Interviewer: The target is a bacterial DUF3303 domain-containing protein, with this sequence: MYFMNICTWSPEDEKEVEKRRANWKWPKGVNVICEFIDLQGCRAINVIEADASGLIASRKSWIDVMLFETFPVHPFGASKDLLKK

The starting binder is an antibody Fv: VH: EVQLVESGGGLVQPGGSLRLSCAASGFTFSDRDMNWVRQAPGKGLEWVGEIRNKANSYTTHYAESVKGRFTISRDDSKNSLYLQMNSLKTEDTAVYYCARVKGFSTPYYPAHYIFDPWGQGTTVTVSS VL: DIVMTQTPLSLSVTPGQPASISCKSSQSLEDEDGFNHLNWVLQKPGQSPQRLIYEASFLASGVPDRFSGSGSGTDFTLKISRVEAEDVGVYYCMQGLSLPTFGQGTKLEIK

Folding the sequences together gives this model.
Amino acid sequence: MYFMNICTWSPEDEKEVEKRRANWKWPKGVNVICEFIDLQGCRAINVIEADASGLIASRKSWIDVMLFETFPVHPFGASKDLLKK
Amino acid sequence: EVQLVESGGGLVQPGGSLRLSCAASGFTFSDRDMNWVRQAPGKGLEWVGEIRNKANSYTTHYAESVKGRFTISRDDSKNSLYLQMNSLKTEDTAVYYCARVKGFSTPYYPAHYIFDPWGQGTTVTVSS
Amino acid sequence: DIVMTQTPLSLSVTPGQPASISCKSSQSLEDEDGFNHLNWVLQKPGQSPQRLIYEASFLASGVPDRFSGSGSGTDFTLKISRVEAEDVGVYYCMQGLSLPTFGQGTKLEIK
């Protein structure tokens, strides 16, 4: 299942987030489709393919600095894949 | 730099009152939940209470040992946290620390209790 | 209230040797999303407390990797692989699942 994550942090944490992200790796079982930073700062946006455990594992180390908004998404024009089940 | 500086400690008689202040700088104070923690001489840390941020309507909670005697307040325009202590007892003798909850807190996504930073502390002595 | 119990309460270690501190809670600290609301806090002599570990196992910024945290539910452990002189102080576990409560503290000394 695909999830869009919008990750927000406070301005005073910008350098800590930048340093931590440089040394951080996505958990096993998480397929990263895309990952973007907001050029105005304090926000990152990604789309991942994962199950619930992978989604939670991706957040654990970040709970001290990040606010997460997460919702399920699916590739545009591929909705019939969902209907086959 | 993120800083917290307590003040207002002193010597007071049992039954007296004292007001502590905590001056905050280096972050958006109105976004953060704030806590008071105390440490009696030669003892461990004891949580005293909290005041949640503006988004959580400044809700307060207190340890049972201080409920009804202590009041936590804040003034976001002055970046200041306060502890009003009334009906003081000798067992209230301690160093009092203010502590910031590091993460964002909203009604949908309450922050975990992760304290960073802590202030330097201010000493309250309740003695006759 | 959730009661936090630390063992040992005092620990004397030769530099370079490992140290281990246990923290047990009176009820599970795991929430419905699988987060363990357990923190470790260090108070060095003459200093205010500082965060050490959050979410049972994640090191705060600037904490050396000789520190590690583990455990879930009710049983948690802090380990130092090779104790150094700067590690002296009192270590507290703290639960944050409900209104915070601290363990009694473990004093670490150099022998």

Where do they meet?

Designer: The site includes an acidic patch of target Glu12, Asp13 and Glu16, a helix carrying Ile56, Lys60 and Ile63, and the loop and strand from Asp64 to Glu69. Binder residues are marked HC for heavy chain or LC for light chain, and numbered sequentially along each. All structures and binding outcomes here come from computation, not from experiment.

Interviewer: The starting design is our reference until a mutant improves on it. What about HC His112Arg with LC Phe35Tyr?

Designer: HC His112 rests against target Ile63, and LC Phe35 against Ile56, Lys60 and Ile63. The mutant is predicted to bind more weakly. It has no reliable modelled placement, so contacts cannot tell us which mutation is responsible.

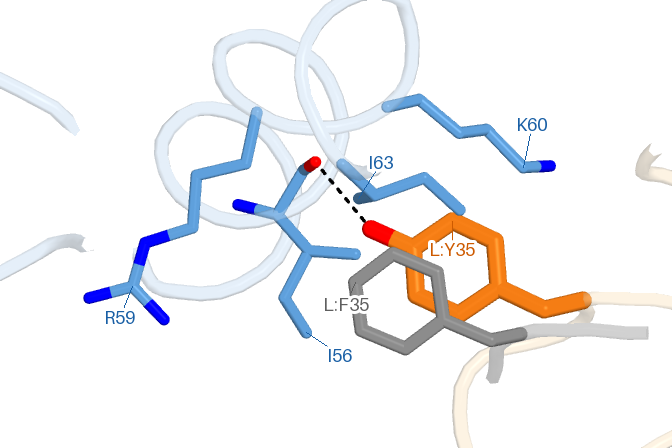
LC Phe35Tyr beside target Ile56, Arg59, Lys60 and Ile63, with the old side chain gray, the new one orange and target residues blue. Throughout, dashed lines are the polar contacts of just the one model drawn; the text counts only contacts that most of the models share.

Interviewer: How does HC Gly103Leu with LC Tyr54Ser fare?

Designer: HC Gly103 makes a backbone-to-backbone hydrogen bond with target Asp64. LC Tyr54 hydrogen-bonds to target Arg20, Asp64 and the Ser61 backbone, and also lies against Ile63. This pair is predicted to bind more weakly, and its position is uncertain. Serine is probably too short to replace tyrosine's network, while leucine may crowd a close backbone approach.

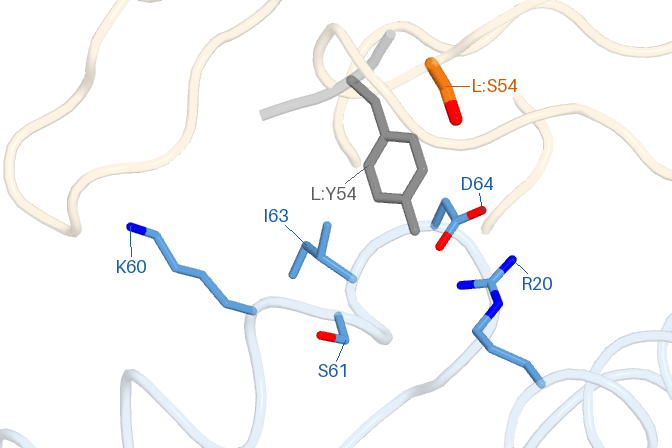
LC Tyr54Ser with target Arg20, Ser61, Ile63 and Asp64.

Interviewer: And HC Gly26Tyr with HC Phe104Trp?

Designer: HC Gly26 only grazes target Glu12, while HC Phe104 sits against Trp9, Ser10 and Leu67. Predicted binding is about the same, so the reference stays. The tyrosine still hardly reaches Glu12, and the tryptophan meets target Thr8, Trp9 and Leu67. The extra bulk seems mostly to exchange one contact for another.

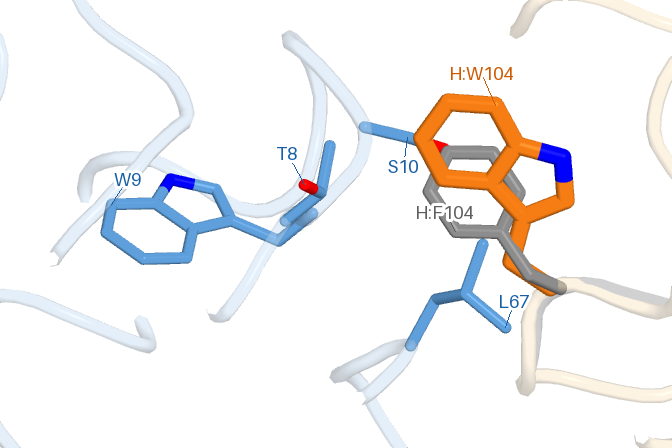
HC Phe104Trp with target Thr8, Trp9, Ser10 and Leu67.

Interviewer: What does HC Phe104Pro do alone?

Designer: It removes that same aromatic ring from target Trp9, Ser10 and Leu67. The mutant is predicted to bind more tightly and becomes the reference. Proline settles against target Val65, Met66 and Leu67, and LC Glu55 gains a salt bridge to target Lys60. Because proline restricts the backbone, it may hold the CDR-H3 loop in a shape that suits this hydrophobic stretch.

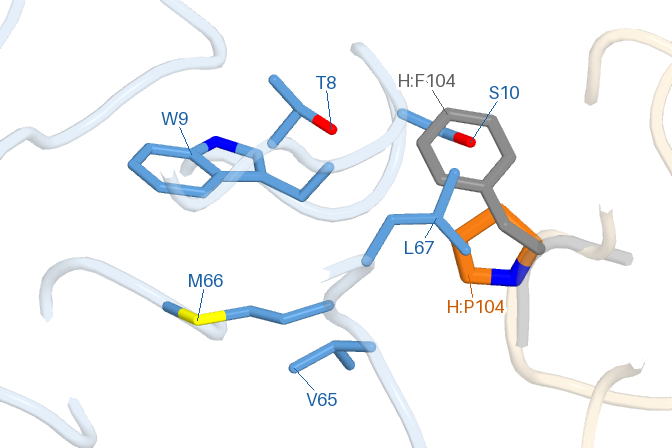
HC Phe104Pro with target Trp9, Ser10, Val65, Met66 and Leu67.

Interviewer: What about LC Phe35Tyr with LC Asn36Leu?

Designer: LC Phe35 covers target Ile56, Lys60 and Ile63, while LC Asn36 has no consistent partner. Binding is predicted to be essentially unchanged, and neither mutation is kept. Tyrosine retains those contacts and leucine adds none, suggesting that either aromatic ring serves here.

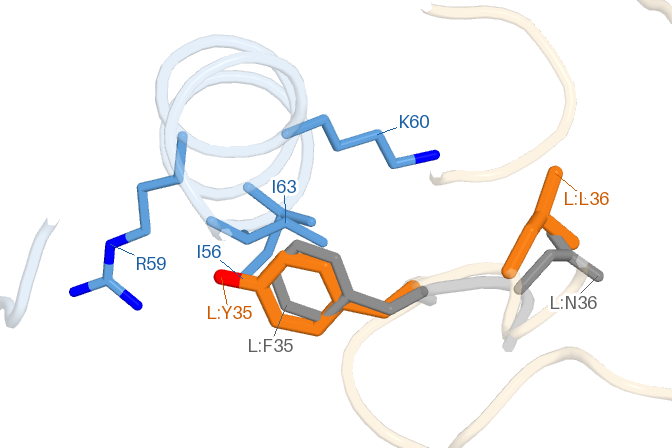
LC Phe35Tyr and LC Asn36Leu with target Ile56, Arg59, Lys60 and Ile63.

Interviewer: And LC Phe58His?

Designer: This CDR-L2 phenylalanine leans on target Lys60 and Ser61. With histidine, the antibody is predicted to bind far more weakly, and no dependable arrangement emerges. A smaller, more polar ring may be a poor cover for the hydrocarbon part of the lysine side chain.

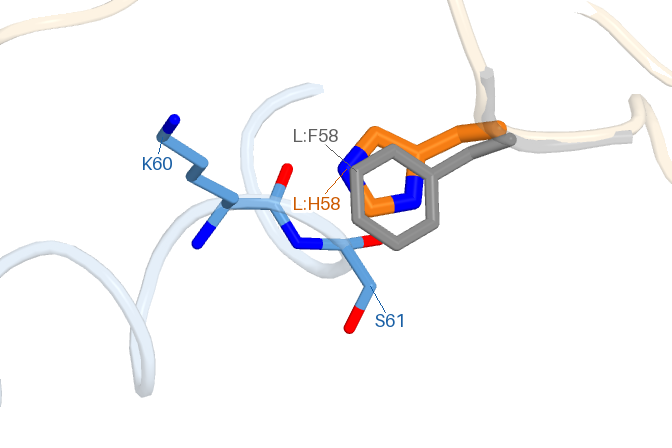
LC Phe58His, laid onto the earlier design's pose, with target Lys60 and Ser61.

Interviewer: What happens with HC Lys102Asn and HC Ser105Phe?

Designer: HC Lys102 forms salt bridges with target Asp13 and Glu16 and touches Asp64. HC Ser105 just brushes target Leu67. The prediction is that this mutant binds far more weakly. Its contacts are unresolved, but losing a positive charge beside the acidic patch is a plausible cause. The bulky phenylalanine could also contribute.

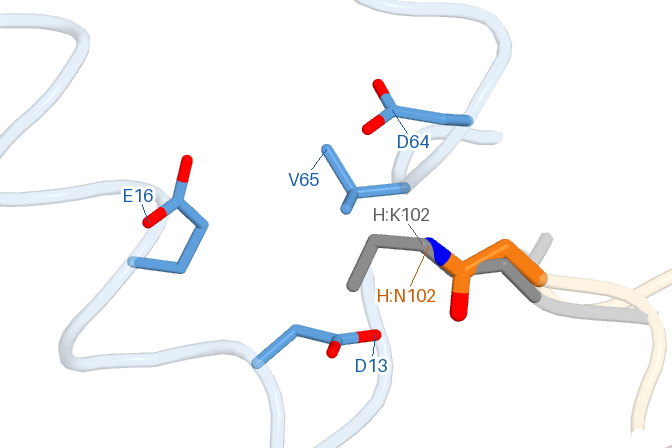
HC Lys102Asn with target Asp13, Glu16, Asp64 and Val65.

Interviewer: How about HC Arg32Lys with LC Gly34Asp?

Designer: HC Arg32 hydrogen-bonds to target Ser10 and pairs with Glu12 and Asp13. The LC Gly34 backbone hydrogen-bonds to target Lys60. This mutant is predicted to bind more tightly, so both mutations join the reference. Lysine keeps Ser10 and Glu12 but loses Asp13, aspartate only skims target Ile56 and Lys60, and HC Lys102 gains contact with target Val65. These contacts do not readily explain the gain, though a negative charge near Lys60 might help.

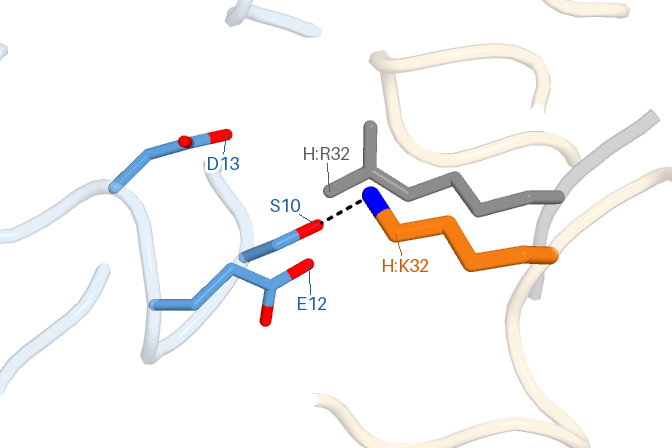
HC Arg32Lys with target Ser10, Glu12 and Asp13.

Interviewer: What follows from HC Lys32Tyr with HC Pro104Tyr?

Designer: HC Lys32 engages target Ser10 and Glu12, and HC Pro104 now rests on Met66 and Leu67. The double tyrosine mutant is predicted to bind far more weakly. HC Tyr32 scarcely reaches the lysine's partners, while HC Tyr104 meets target Trp9, Ser10 and Leu67. Despite new hydrogen bonds, HC Phe27 loses target Glu12 and HC Lys102 loses its bridge to Glu16. Poorer charge pairing and the loss of proline's constraint may both matter.

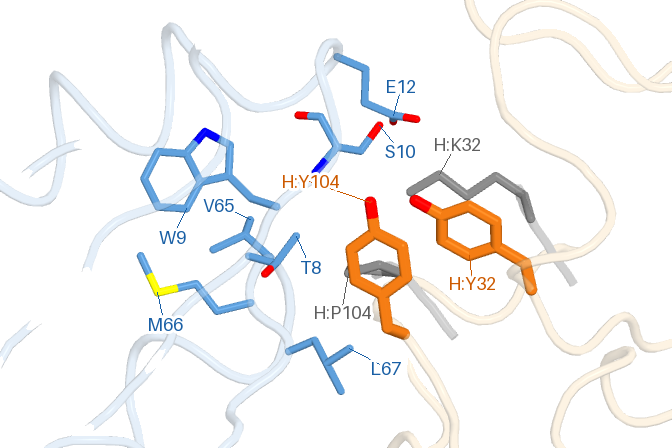
HC Pro104Tyr and HC Lys32Tyr with target Trp9, Ser10, Glu12, Met66 and Leu67.

Interviewer: And HC Ile114Val with LC Phe35Leu?

Designer: HC Ile114 contacts target Ile63 and Asp64, and LC Phe35 lies along Arg59, Lys60 and Ile63. The pair is predicted to bind far more weakly, with no trustworthy model of the complex. Both replacements are hydrophobic but smaller, so they may leave gaps around Ile63.

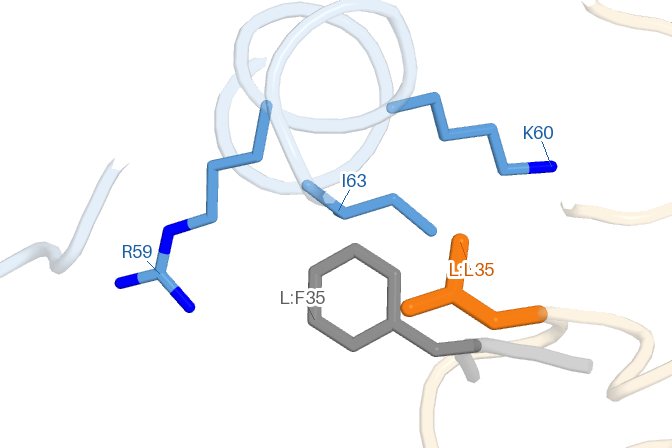
LC Phe35Leu with target Arg59, Lys60 and Ile63.

Interviewer: What about HC Ile114Phe with LC Glu55Leu?

Designer: Both original residues touch target Ile63, and HC Ile114 also meets Asp64. This mutant is predicted to bind far more weakly too, and cannot be placed with confidence. Phenylalanine may not fit the isoleucine's space, or removing a negative charge near target Lys60 may be costly.

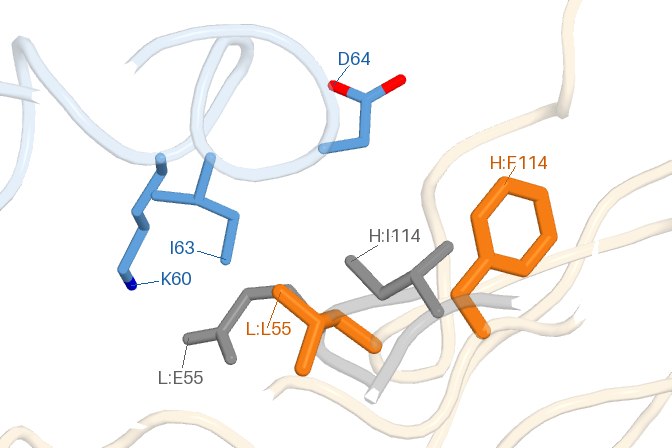
LC Glu55Leu and HC Ile114Phe with target Lys60, Ile63 and Asp64.

Interviewer: How does HC Arg100Tyr with HC Tyr109Leu compare?

Designer: HC Arg100 makes a salt bridge to target Glu12, and HC Tyr109 spans Leu67, Phe68 and Glu69. Replacing both gives a design predicted to bind far more weakly. The new tyrosine hardly meets Glu12, the leucine only grazes Leu67, and HC Ile114 loses target Ile63. The cost could come from the missing charge pair, the uncovered strand, or both.

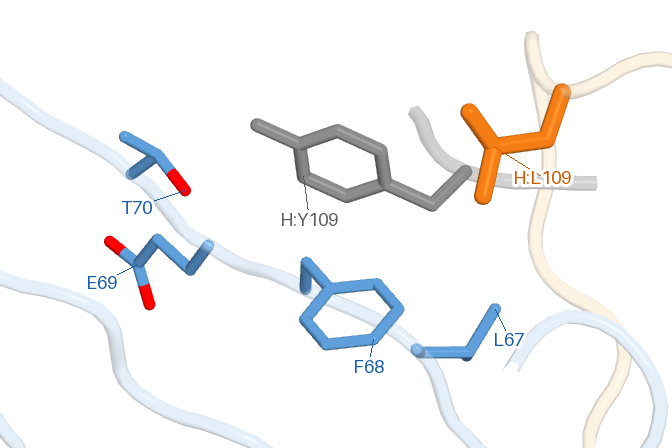
HC Tyr109Leu with target Leu67, Phe68, Glu69 and Thr70.

Interviewer: And HC Lys102Leu with LC Asp33Leu?

Designer: HC Lys102 bridges target Asp13 and Glu16 and touches Val65, whereas LC Asp33 has only a glancing contact with Ile56. The mutant is predicted to bind far more weakly, and its geometry is unclear. Leucine, like asparagine earlier, cannot replace the lysine's charge. That is a likely shared cause, although both mutants carry a second mutation.

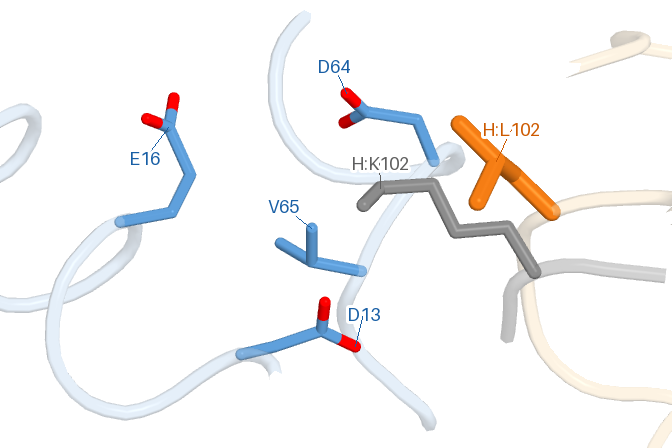
HC Lys102Leu with target Asp13, Glu16, Asp64 and Val65.

Interviewer: What does LC Phe35Tyr do by itself?

Designer: The phenylalanine contacts target Arg59, Lys60 and Ile63. Predicted binding stays about level, and the reference stands. Tyrosine keeps Lys60 and Ile63, with small contact shifts at HC Pro104 and HC His112. Its hydroxyl appears tolerated, which points to HC His112Arg as the liability in the first mutant, though the background differs.

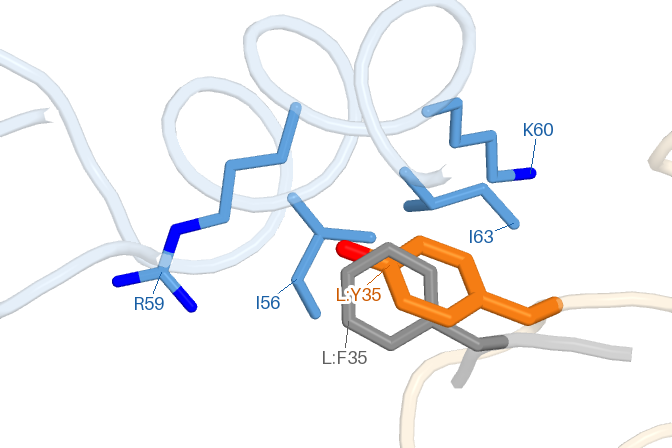
LC Phe35Tyr with target Ile56, Arg59, Lys60 and Ile63.

Interviewer: How about HC Ile114Val with LC Tyr54Leu?

Designer: Both original residues press against target Ile63 and Asp64, and the tyrosine hydrogen-bonds to Arg20, Ser61 and Asp64. This combination is predicted to bind far more weakly. Valine retains only Asp64, while leucine touches Ile63 and Asp64 without any of those hydrogen bonds. Losing that network probably hurts, and looser packing may add to it.

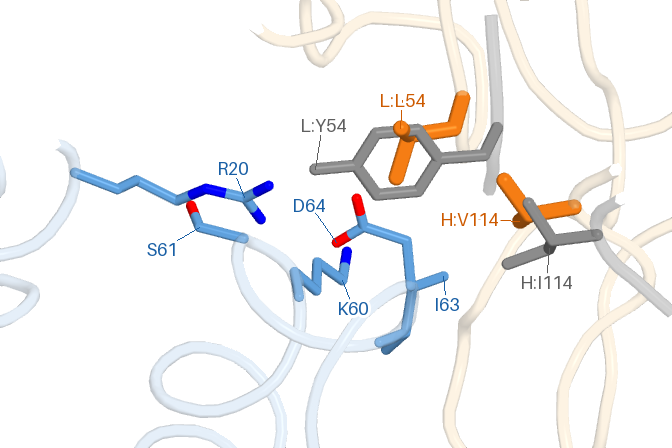
LC Tyr54Leu and HC Ile114Val with target Arg20, Ser61, Ile63 and Asp64.

Interviewer: What about HC Ser105Thr with HC His112Pro?

Designer: HC Ser105 has no stable target contact in this reference, and HC His112 rests on target Ile63. The mutant is predicted to bind more tightly and takes over as the reference. Threonine brushes target Leu67 and proline keeps Ile63. LC Phe35 regains target Ile56, while HC Tyr109 loses Phe68. With such modest contact changes, a better-organized CDR-H3 is a possible explanation, but neither mutation can be credited alone.

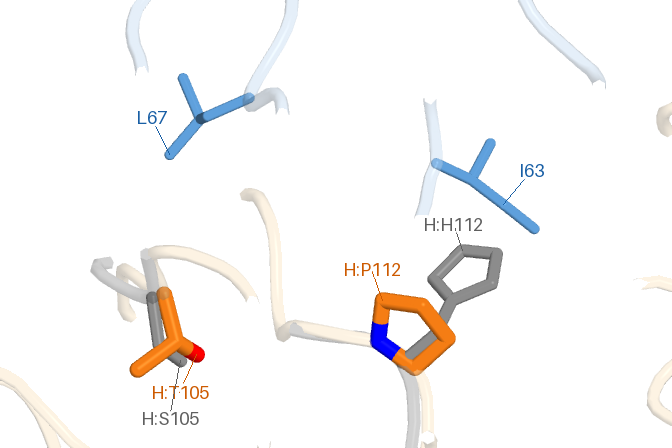
HC His112Pro and HC Ser105Thr with target Ile63 and Leu67.

Interviewer: And HC Lys102His with HC Gly103Lys?

Designer: HC Lys102 pairs with target Asp13 and Glu16, and HC Gly103 bonds to the Asp64 backbone. The mutant is predicted to bind far more weakly, with no credible bound structure. Histidine is mostly uncharged at neutral pH, and a lysine one position along apparently does not compensate. Replacing glycine may also distort the backbone.

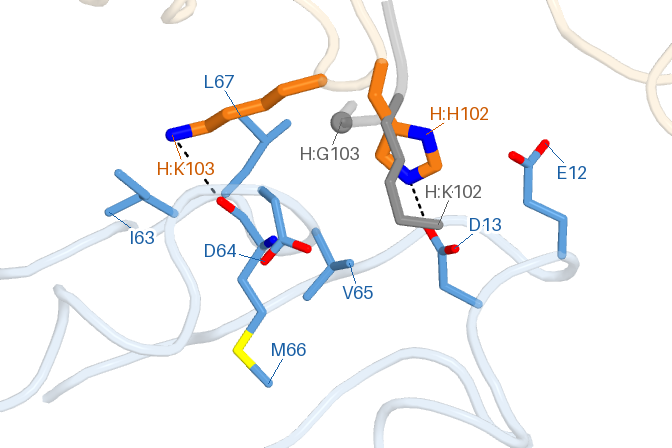
HC Lys102His and HC Gly103Lys with target Glu12, Asp13, Asp64 and Val65.

Interviewer: Which design comes out best overall?

Designer: It carries HC Arg32Lys, HC Phe104Pro, HC Ser105Thr, HC His112Pro and LC Gly34Asp. It is predicted to bind far more tightly than the starting design, with moderate confidence in the modelled interface.

Its sequence is: VH: EVQLVESGGGLVQPGGSLRLSCAASGFTFSDKDMNWVRQAPGKGLEWVGEIRNKANSYTTHYAESVKGRFTISRDDSKNSLYLQMNSLKTEDTAVYYCARVKGPTTPYYPAPYIFDPWGQGTTVTVSS VL: DIVMTQTPLSLSVTPGQPASISCKSSQSLEDEDDFNHLNWVLQKPGQSPQRLIYEASFLASGVPDRFSGSGSGTDFTLKISRVEAEDVGVYYCMQGLSLPTFGQGTKLEIK

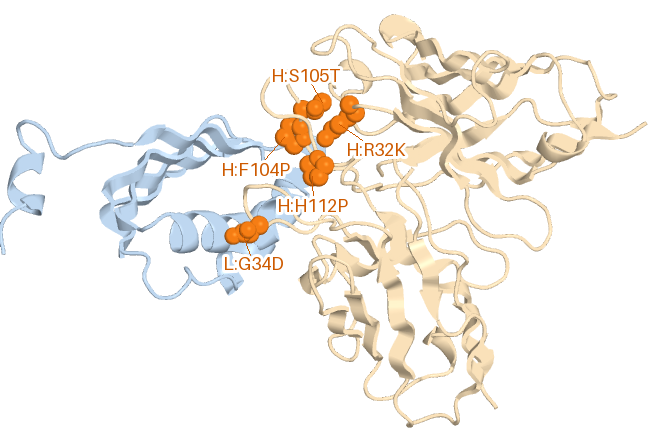
The whole final complex, with the target pale blue, the binder pale orange and side chains that differ from the start as orange spheres.

Interviewer: What does this target want from a binder?

Designer: The predictions favor positive side chains facing its acidic patch, with HC Lys32 and HC Arg100 at target Glu12, and HC Lys102 at Asp13 and Glu16. Around target Asp64, they favor HC Gly103 for the backbone hydrogen bond and LC Tyr54 for combined packing and hydrogen bonding.

Along the helix bearing target Lys60 and Ile63, they favor closely fitted hydrophobic groups: LC Phe58, HC Ile114, and phenylalanine or tyrosine at LC 35. Near target Leu67, they favor HC Tyr109 and a compact proline at HC 104. HC Pro112 with HC Thr105 is favored as a pair, as is LC Asp34 with HC Lys32.

They argue against neutralizing those positive charges, resizing HC Ile114, or replacing the contacting aromatics with smaller side chains. Since most mutations come in pairs, the clearest single-position lessons are to favor proline over phenylalanine at HC 104 and to avoid histidine at LC 58.